# Fitting an antibody to the helix and strand of an ABM domain

How does an antibody grip a surface where oily and charged side chains lie side by side? Burying nonpolar atoms is generally favorable, but a charged or polar group that loses its water needs a partner in return. Our target, an ABM domain-containing protein from Actinomycetes, poses this problem across a helix, a strand and nearby loops.

Target sequence: MTVGFVAFHYPGPEHFEEFVGRVRTACEFVRTRPACLTAECWVTADGEAVVTTGRFESAEALKAAFAAARDSGVITERDEREHRPREFFTLLSR

Starting antibody Fv: VH: QVQLVQSGAEVKKPGASVKVSCKAFGYTFTSYDMHWVRQAPGQGLEWVGWIYPKSGTTNYAQKFQGRVTMTRDTSISTAYMELSRLRSDDTAVYYCARLPSIVTDESIWGQGTMVTVSS VL: DIQMTQSPSSVSASVGDRVTIACRASESTSSLLNWYQQRPGKAPQLLIYAVIFLDSGVPSRFSGSGSGTDFTLTINSLQPEDFATYYCQQNQRYPATFGGGTKLEIK

Folding the sequences together gives this model.
Amino acid sequence: MTVGFVAFHYPGPEHFEEFVGRVRTACEFVRTRPACLTAECWVTADGEAVVTTGRFESAEALKAAFAAARDSGVITERDEREHRPREFFTLLSR
Amino acid sequence: QVQLVQSGAEVKKPGASVKVSCKAFGYTFTSYDMHWVRQAPGQGLEWVGWIYPKSGTTNYAQKFQGRVTMTRDTSISTAYMELSRLRSDDTAVYYCARLPSIVTDESIWGQGTMVTVSS
Amino acid sequence: DIQMTQSPSSVSASVGDRVTIACRASESTSSLLNWYQQRPGKAPQLLIYAVIFLDSGVPSRFSGSGSGTDFTLTINSLQPEDFATYYCQQNQRYPATFGGGTKLEIK
Repeated sequence: MTVGFVAFHYPGPEHFEEFVGRVRTACEFVRTRPACLTAECWVTADGEAVVTTGRFESAEALKAAFAAARDSGVITERDEREHRPREFFTLLSR
Repeated sequence: QVQLVQSGAEVKKPGASVKVSCKAFGYTFTSYDMHWVRQAPGQGLEWVGWIYPKSGTTNYAQKFQGRVTMTRDTSISTAYMELSRLRSDDTAVYYCARLPSIVTDESIWGQGTMVTVSS
Repeated sequence: DIQMTQSPSSVSASVGDRVTIACRASESTSSLLNWYQQRPGKAPQLLIYAVIFLDSGVPSRFSGSGSGTDFTLTINSLQPEDFATYYCQQNQRYPATFGGGTKLEIK
């Protein structure tokens, strides 16, 4: 069953562009993971959030991709450039 | 093989302190929050707090604020939880654990450390 | 703090039965609701994460459902090894909180 995700990151203004670059690199990594269909980096129009979206062929593939990304260091549990907690949603295909 | 190995059981008197250790094997210790969860005999699970080993940042449940200190030594991949001013209702098994988060792939629990507080 | 209320606190059932365990959050917990199984004398083990997803190796007779404040763990065709205590847990907000547990006893 195809699953999606969306994640919101709230970097401080002084770190915003640097953080976008980091998220773009993480998306490139995630795109190479088994069964990844898409992984994309966005910013909200108000400039407050950096957003990632993606789709995987299965929940197991999504979980494995994020584990690999964490273990490689392209994503971290916490990042001092963020001034607000991240938000993450796993999405079901309809 | 991923596992968490905790220090042995402790018997303490009221008013004392206890320090429990949790050594991580088989994964990058600094990349994941370490949670502490306790369970009194015959009771449910109660979250104590977490530490992020990379930065040392902590977050404690309000009930334990002022009595708990969580630390780590990244050179030996070990987390610590110290609970002070012990009372009889602190008697519990204390677990270290990785809990599911937005970016983790598994839940991993230590074997538990029994802390008995008796007069 | 988000309180998690589980019901029932215990249930007695036979092998082959369908068992349903409820978990209610005092506030919406969105999508970070987990279920754990704990056998006597052992540490808890993850069954379900993010409301509906089975952890690796968990049998398909387990399923999770719910949204907002109301969540359910279902065991279809109960097996002898399912005799344990079950906990829900939210990790949406600090403190990460657990339900009071549901002890499943086999008749």

All structures and binding effects here are computed, and only experiments could confirm them. Antibody residues carry H: or L: for the heavy or light chain, numbered sequentially along each, while target residues have no prefix. Each trial is compared with the parent sequence, the best design up to that point.

## 1. H:S55D

What does a negative charge do in CDR-H2, through H:S55D? It is predicted to be tolerated, with essentially no change. Neither serine nor aspartate holds a lasting contact with the target, so there is probably little to gain or lose. The parent sequence stays.

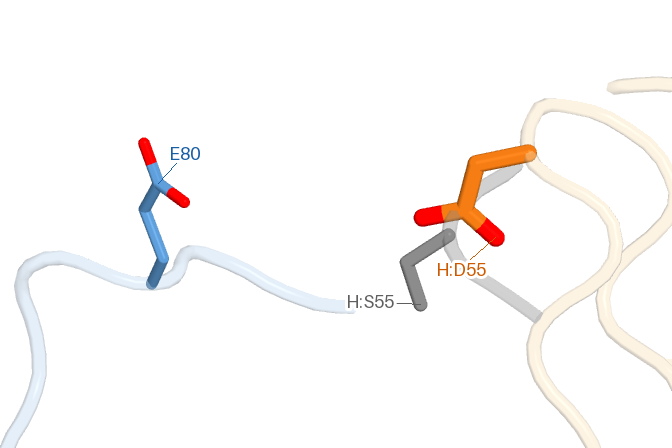
H:S55D and target E80, with the old side chain gray, the new one orange and the target residue blue. Only one of the repeated predictions is pictured each time, with dashes for its possible hydrogen bonds; only those that persist from model to model count as bonds in the text.

## 2. L:Y94R

How does L:Y94R fare in CDR-L3? The swap is predicted to be damaging and is dropped. Tyrosine hydrogen-bonds to R78, whereas arginine sets a positive charge beside it, plausibly trading attraction for repulsion.

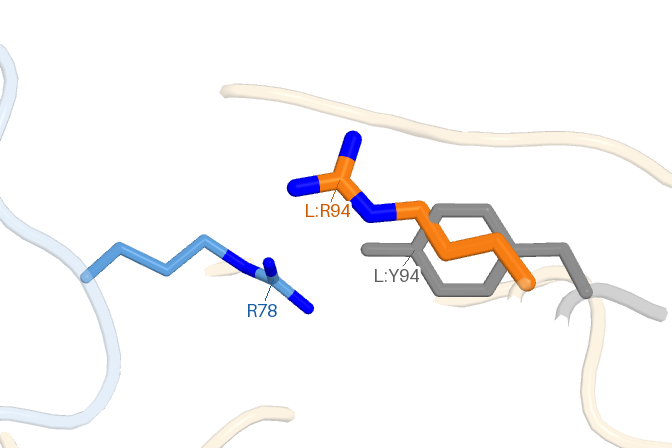
L:Y94R with target R78.

## 3. L:L32E

What happens when L:L32E puts an acid in CDR-L1? It is predicted to be strongly advantageous and enters the parent sequence. Leucine has no stable contact, and glutamate only grazes F88, but the antibody repositions. L:S31 gains a backbone-to-backbone hydrogen bond with F88, H:I102 meets F66 and H:V103 meets T76. Meanwhile H:S31 and H:Y32 stop packing against R70, and H:Y32 loses its bond to D71. The benefit seems to come largely from this rearrangement.

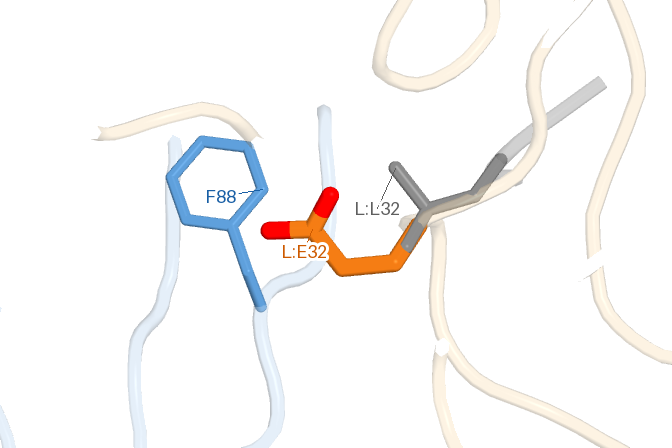
L:L32E with target F88.

## 4. H:Y52N

What follows when H:Y52N exchanges a CDR-H2 ring for a small amide? The swap is predicted to be tolerated, about level with the parent sequence, which stays. Tyrosine rests against R78 and asparagine makes no regular contact, suggesting that this packing contributes little.

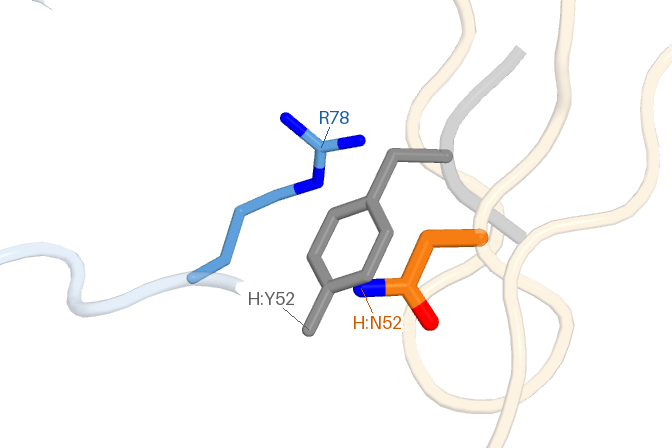
H:Y52N with target R78.

## 5. H:D105N + L:F53S + L:L54F

What should we expect from H:D105N + L:F53S + L:L54F, spanning CDR-H3 and CDR-L2? The set is predicted to be severely damaging and is discarded. H:D105 forms a salt bridge with R70, while the neutral asparagine lies against K63. L:S53 loses the ring's contacts with A59 and L62, and L:F54 merely brushes E60 where the leucine's backbone bonds to K63. The pose moves, loosening the hold of H:I102 and H:V103. Several links to the helix go together, so no single swap can be blamed.

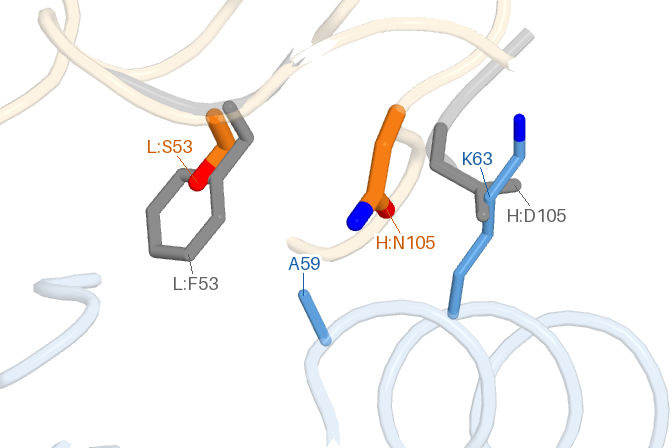
L:F53S and H:D105N with target A59 and K63, the old binder overlaid on the new pose.

## 6. H:D33W + H:Y52A + L:S56Y

How does the site respond to H:D33W + H:Y52A + L:S56Y, in CDR-H1, CDR-H2 and CDR-L2? This is predicted to be strongly damaging, and none of it is kept. Tryptophan removes an acid close to E77, but replaces a salt bridge to R78 with simple packing. H:A52 leaves R78 and skims E80, while L:Y56, like the serine, hardly reaches K63. Since trial 4 sheds the H:Y52 ring harmlessly, the lost bridge is a reasonable, though unproven, suspect.

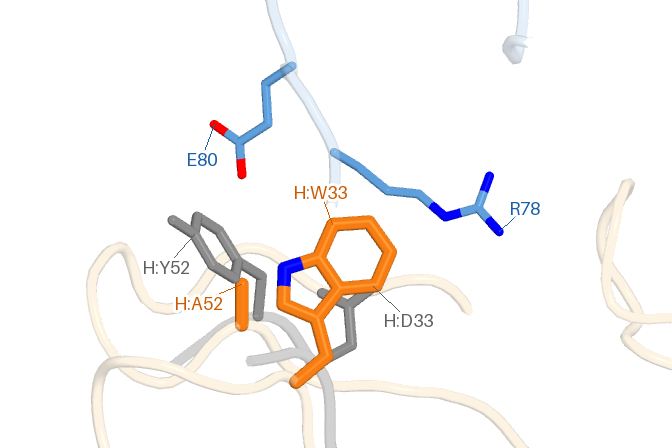
H:D33W and H:Y52A with target R78 and E80.

## 7. L:S31M

What does a longer, oilier side chain bring to CDR-L1 in L:S31M? It is predicted to be highly damaging, so serine stays. Serine nestles against F88, F89 and T90 and hydrogen-bonds to the backbones of F88 and T90. Methionine keeps none of this, and as the antibody shifts, H:V103 loses I75, T76 and its bond to R70. Such a close approach to the strand probably requires a small polar residue.

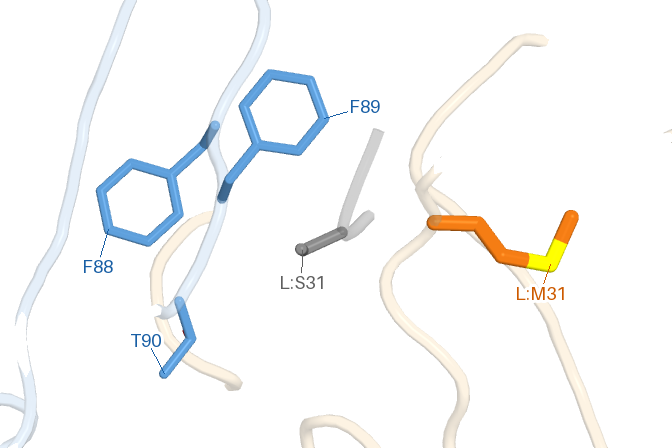
L:S31M with target F88, F89 and T90.

## 8. L:F53Y

What difference does one hydroxyl make in CDR-L2, through L:F53Y? The swap is predicted to be severely damaging and is rejected. Phenylalanine sits against the nonpolar A59 and L62, but the tyrosine variant cannot be placed reliably on the target. Extra length and polarity may fit poorly here, although there are no dependable new contacts to check that against.

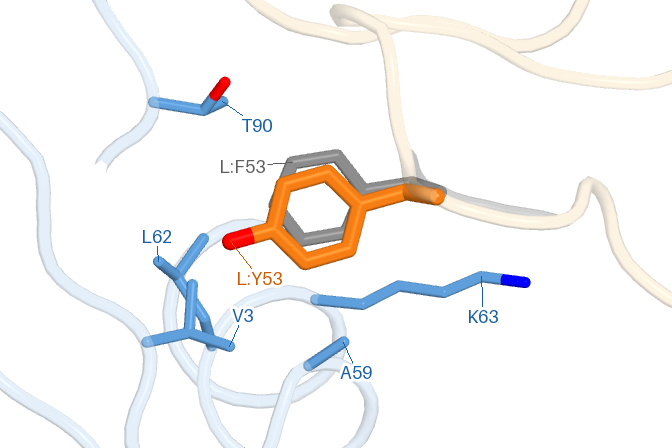
L:F53Y, overlaid on the parent's pose, with target V3, A59, L62, K63 and T90.

## 9. L:D55S + L:S56D + L:A96Y

What if L:D55S + L:S56D + L:A96Y moves an acid one step along CDR-L2 and adds a ring to CDR-L3? The combination is predicted to be advantageous, and all three swaps are carried forward. L:D56 forms a salt bridge with K63, which the serine only brushes. Position L:55 stays at the fringe of K63, and L:96 has no persistent contact either way. A better-placed charge is the likeliest explanation, though this trial does not isolate it.

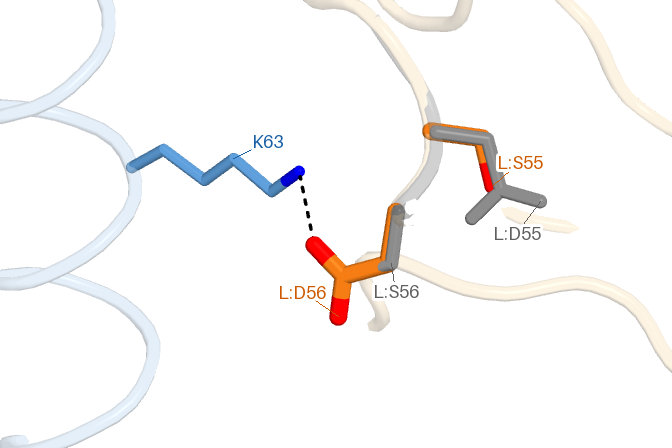
L:S56D and L:D55S with target K63.

## 10. H:I102F + H:V103K + L:S55D

How do two larger CDR-H3 residues and another CDR-L2 acid fare in H:I102F + H:V103K + L:S55D? They are predicted to be strongly damaging, leaving the parent sequence in place. H:F102 keeps F88 but loses F66. H:V103 fits against R70, I75, T76 and E77, with a backbone bond to R70, whereas lysine makes only glancing contacts. L:D55 gains a bridge to K63, yet the altered pose breaks the H:D105 bridge to R70 and the L:S31 bond to F88. The added bulk and charge in CDR-H3 may be responsible.

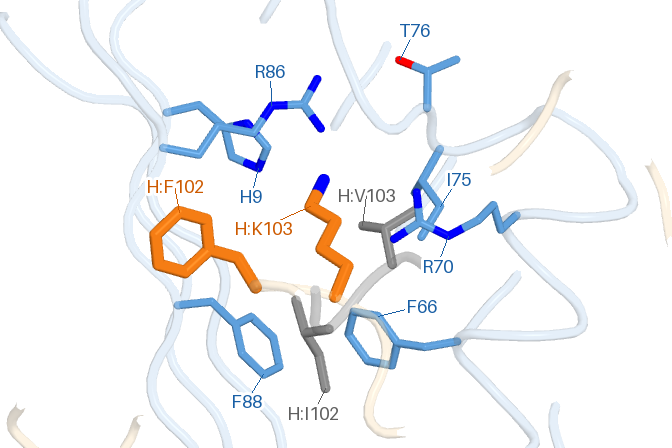
H:V103K and H:I102F with target residues including F66, R70, I75 and F88.

## 11. H:T104S + L:F53L + L:D56S

What comes of smaller side chains in CDR-H3 and CDR-L2, with H:T104S + L:F53L + L:D56S? The trio is predicted to be damaging and is set aside. H:S104 retains a faint contact with E77 but loses one with R70. L:L53 leans on K63 instead of A59, L62 and T90, and L:S56 gives up the K63 salt bridge. The light chain gains contacts with F88, T90 and L92, although L:S31 no longer packs against F88. This trial alone cannot apportion the loss.

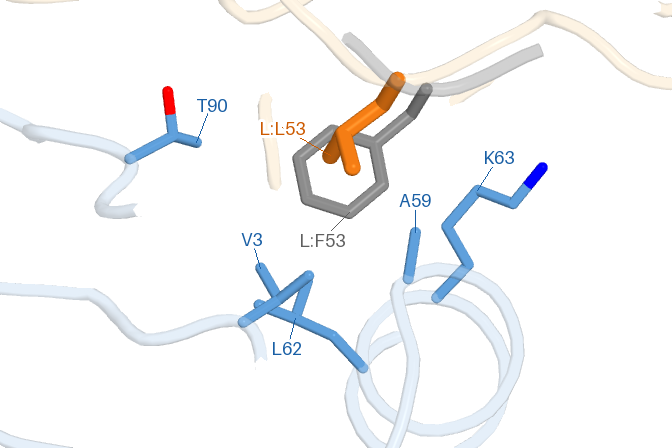
L:F53L with target V3, A59, L62, K63 and T90.

## 12. L:A50S

How much does L:A50S matter in CDR-L2? It is predicted to be highly damaging, and alanine remains. Serine presses against T90, which alanine only skims, and the antibody shifts. CDR-H1 gains contacts with R70 and E77, but H:I102 loses F66, and H:V103 loses T76 and its bond to R70. There may be too little room beside the strand for a hydroxyl.

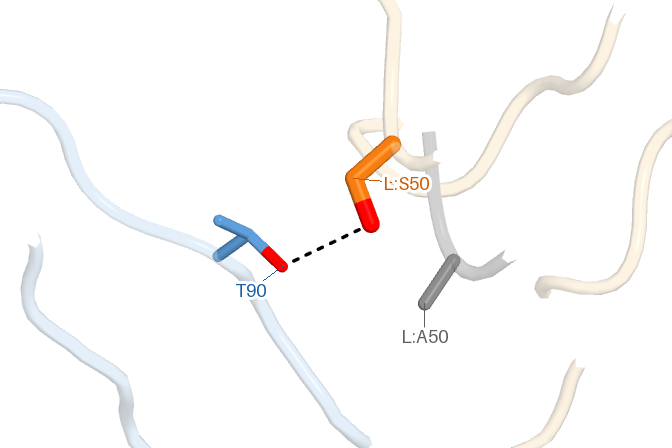
L:A50S with target T90.

## 13. H:V103N + L:Y49K + L:Q92Y

What about H:V103N + L:Y49K + L:Q92Y, across CDR-H3, the light framework and CDR-L3? These swaps are predicted to be severely damaging and are not retained. In the parent sequence, H:V103 lies between R70 and the I75–E77 loop, L:Y49 rests on K63, and L:Q92 touches E87 and bonds to the R86 backbone. The variant yields no trustworthy pose. Lysine near K63 could be repelled, but that remains conjecture.

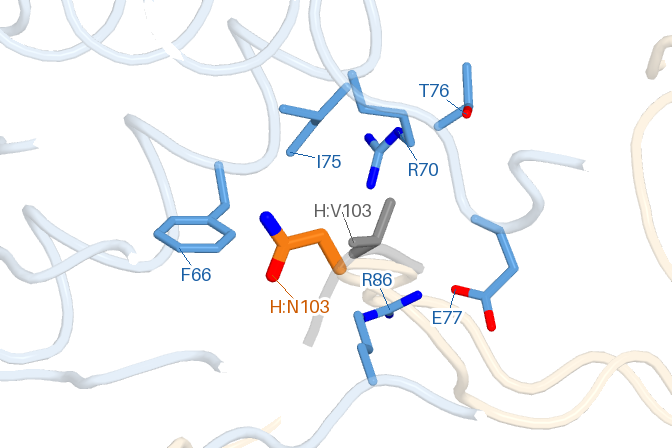
H:V103N, overlaid on the parent's pose, with target F66, R70, I75, T76, E77 and R86.

## 14. L:F53L

What does L:F53L do alone? It is predicted to be advantageous and joins the parent sequence. Leucine trades the ring's contacts with A59, L62 and T90 for packing against K63. L:A50 gains a backbone hydrogen bond to T90, while packing lapses between H:Y52 and R78 and between L:S31 and F88. A smaller nonpolar residue may let CDR-L2 settle more comfortably. The loss in trial 11 now points to the other two swaps, most plausibly L:D56S.

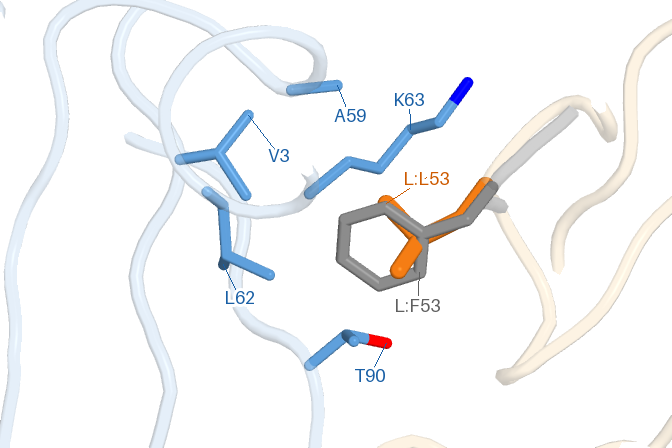
The single swap L:F53L with target V3, A59, L62, K63 and T90.

## 15. L:S30T + L:Y49H + L:Y94P

Where does L:S30T + L:Y49H + L:Y94P lead, changing CDR-L1, the framework and CDR-L3? It is predicted to be strongly damaging, so the parent sequence stands. Threonine preserves serine's contacts with E87 and F89, but histidine loses K63 and proline loses a marginal contact with R78. Elsewhere CDR-H1 gains contacts, while the links from H:I102 to F66, H:D105 to R70 and L:Q92 to R86 disappear. L:Y49H shows the clearest local loss, but its share is uncertain.

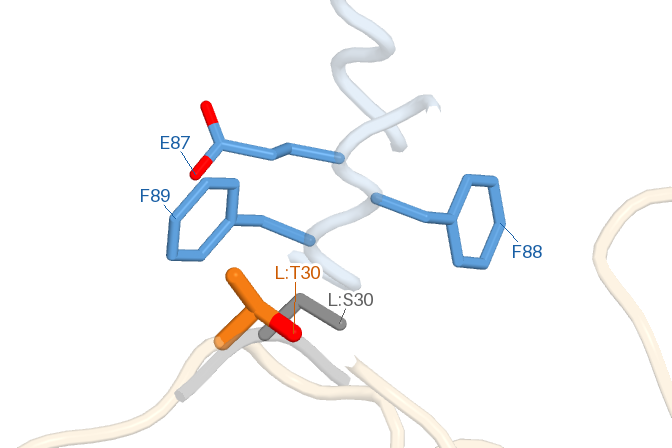
L:S30T with target E87, F88 and F89.

## 16. H:S101A

What happens when H:S101A takes a hydroxyl from CDR-H3? The swap is predicted to be damaging and is not kept. Serine hydrogen-bonds to E77, while alanine can only lie against it. Other heavy-chain loops gain contacts with R70 and R78, but H:I102 loses F66 and H:V103 loses R70. The hydroxyl probably both satisfies the acid and positions the loop.

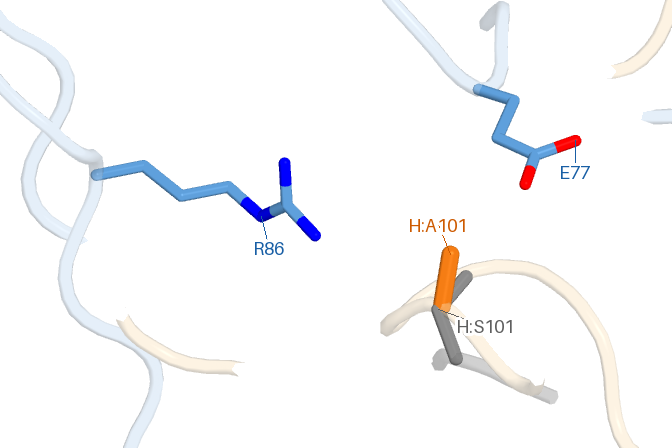
H:S101A with target E77 and R86.

## What this target asks of a binder

The best design carries L:L32E + L:F53L + L:D55S + L:S56D + L:A96Y. It is predicted to be far better than the start, with a confidently modelled interface.

Its sequence: VH: QVQLVQSGAEVKKPGASVKVSCKAFGYTFTSYDMHWVRQAPGQGLEWVGWIYPKSGTTNYAQKFQGRVTMTRDTSISTAYMELSRLRSDDTAVYYCARLPSIVTDESIWGQGTMVTVSS VL: DIQMTQSPSSVSASVGDRVTIACRASESTSSELNWYQQRPGKAPQLLIYAVILLSDGVPSRFSGSGSGTDFTLTINSLQPEDFATYYCQQNQRYPYTFGGGTKLEIK

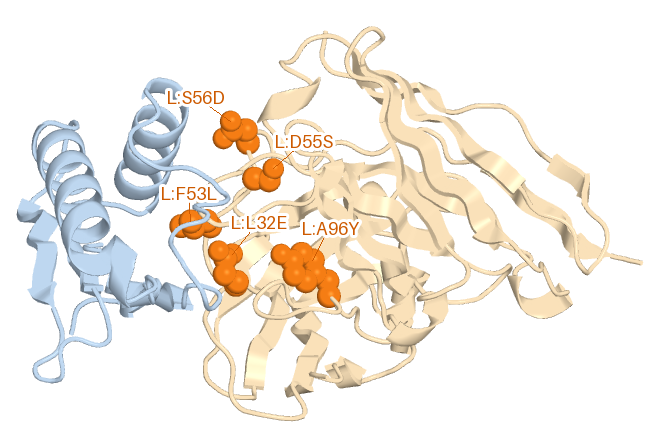
The whole final complex, with the target pale blue, the binder pale orange and side chains that differ from the start as orange spheres.

Along the target's strand, the predictions favor small residues that allow backbone hydrogen bonds: serine at L:31 and alanine at L:50. Against the helix and its adjoining loop, they favor moderately sized nonpolar side chains, with H:I102 at F66 and F88, H:V103 at R70 and I75, and L:L53 joining L:Y49 on K63.

Around this packing, the favored design pairs acids with the target's bases: H:D33 with R78, H:D105 with R70, L:E32 with R86 and L:D56 with K63. H:S101 offers a hydroxyl to E77, and L:Q92 bonds to the R86 backbone. Several of these positions change only in combination, so their individual worth is less certain.

The predictions disfavor a positive charge beside R78, extra bulk against the strand, tyrosine at L:53 and the removal of the hydroxyl facing E77. They also suggest that added CDR-H1 contacts are a poor trade for loosening the hold of CDR-H3.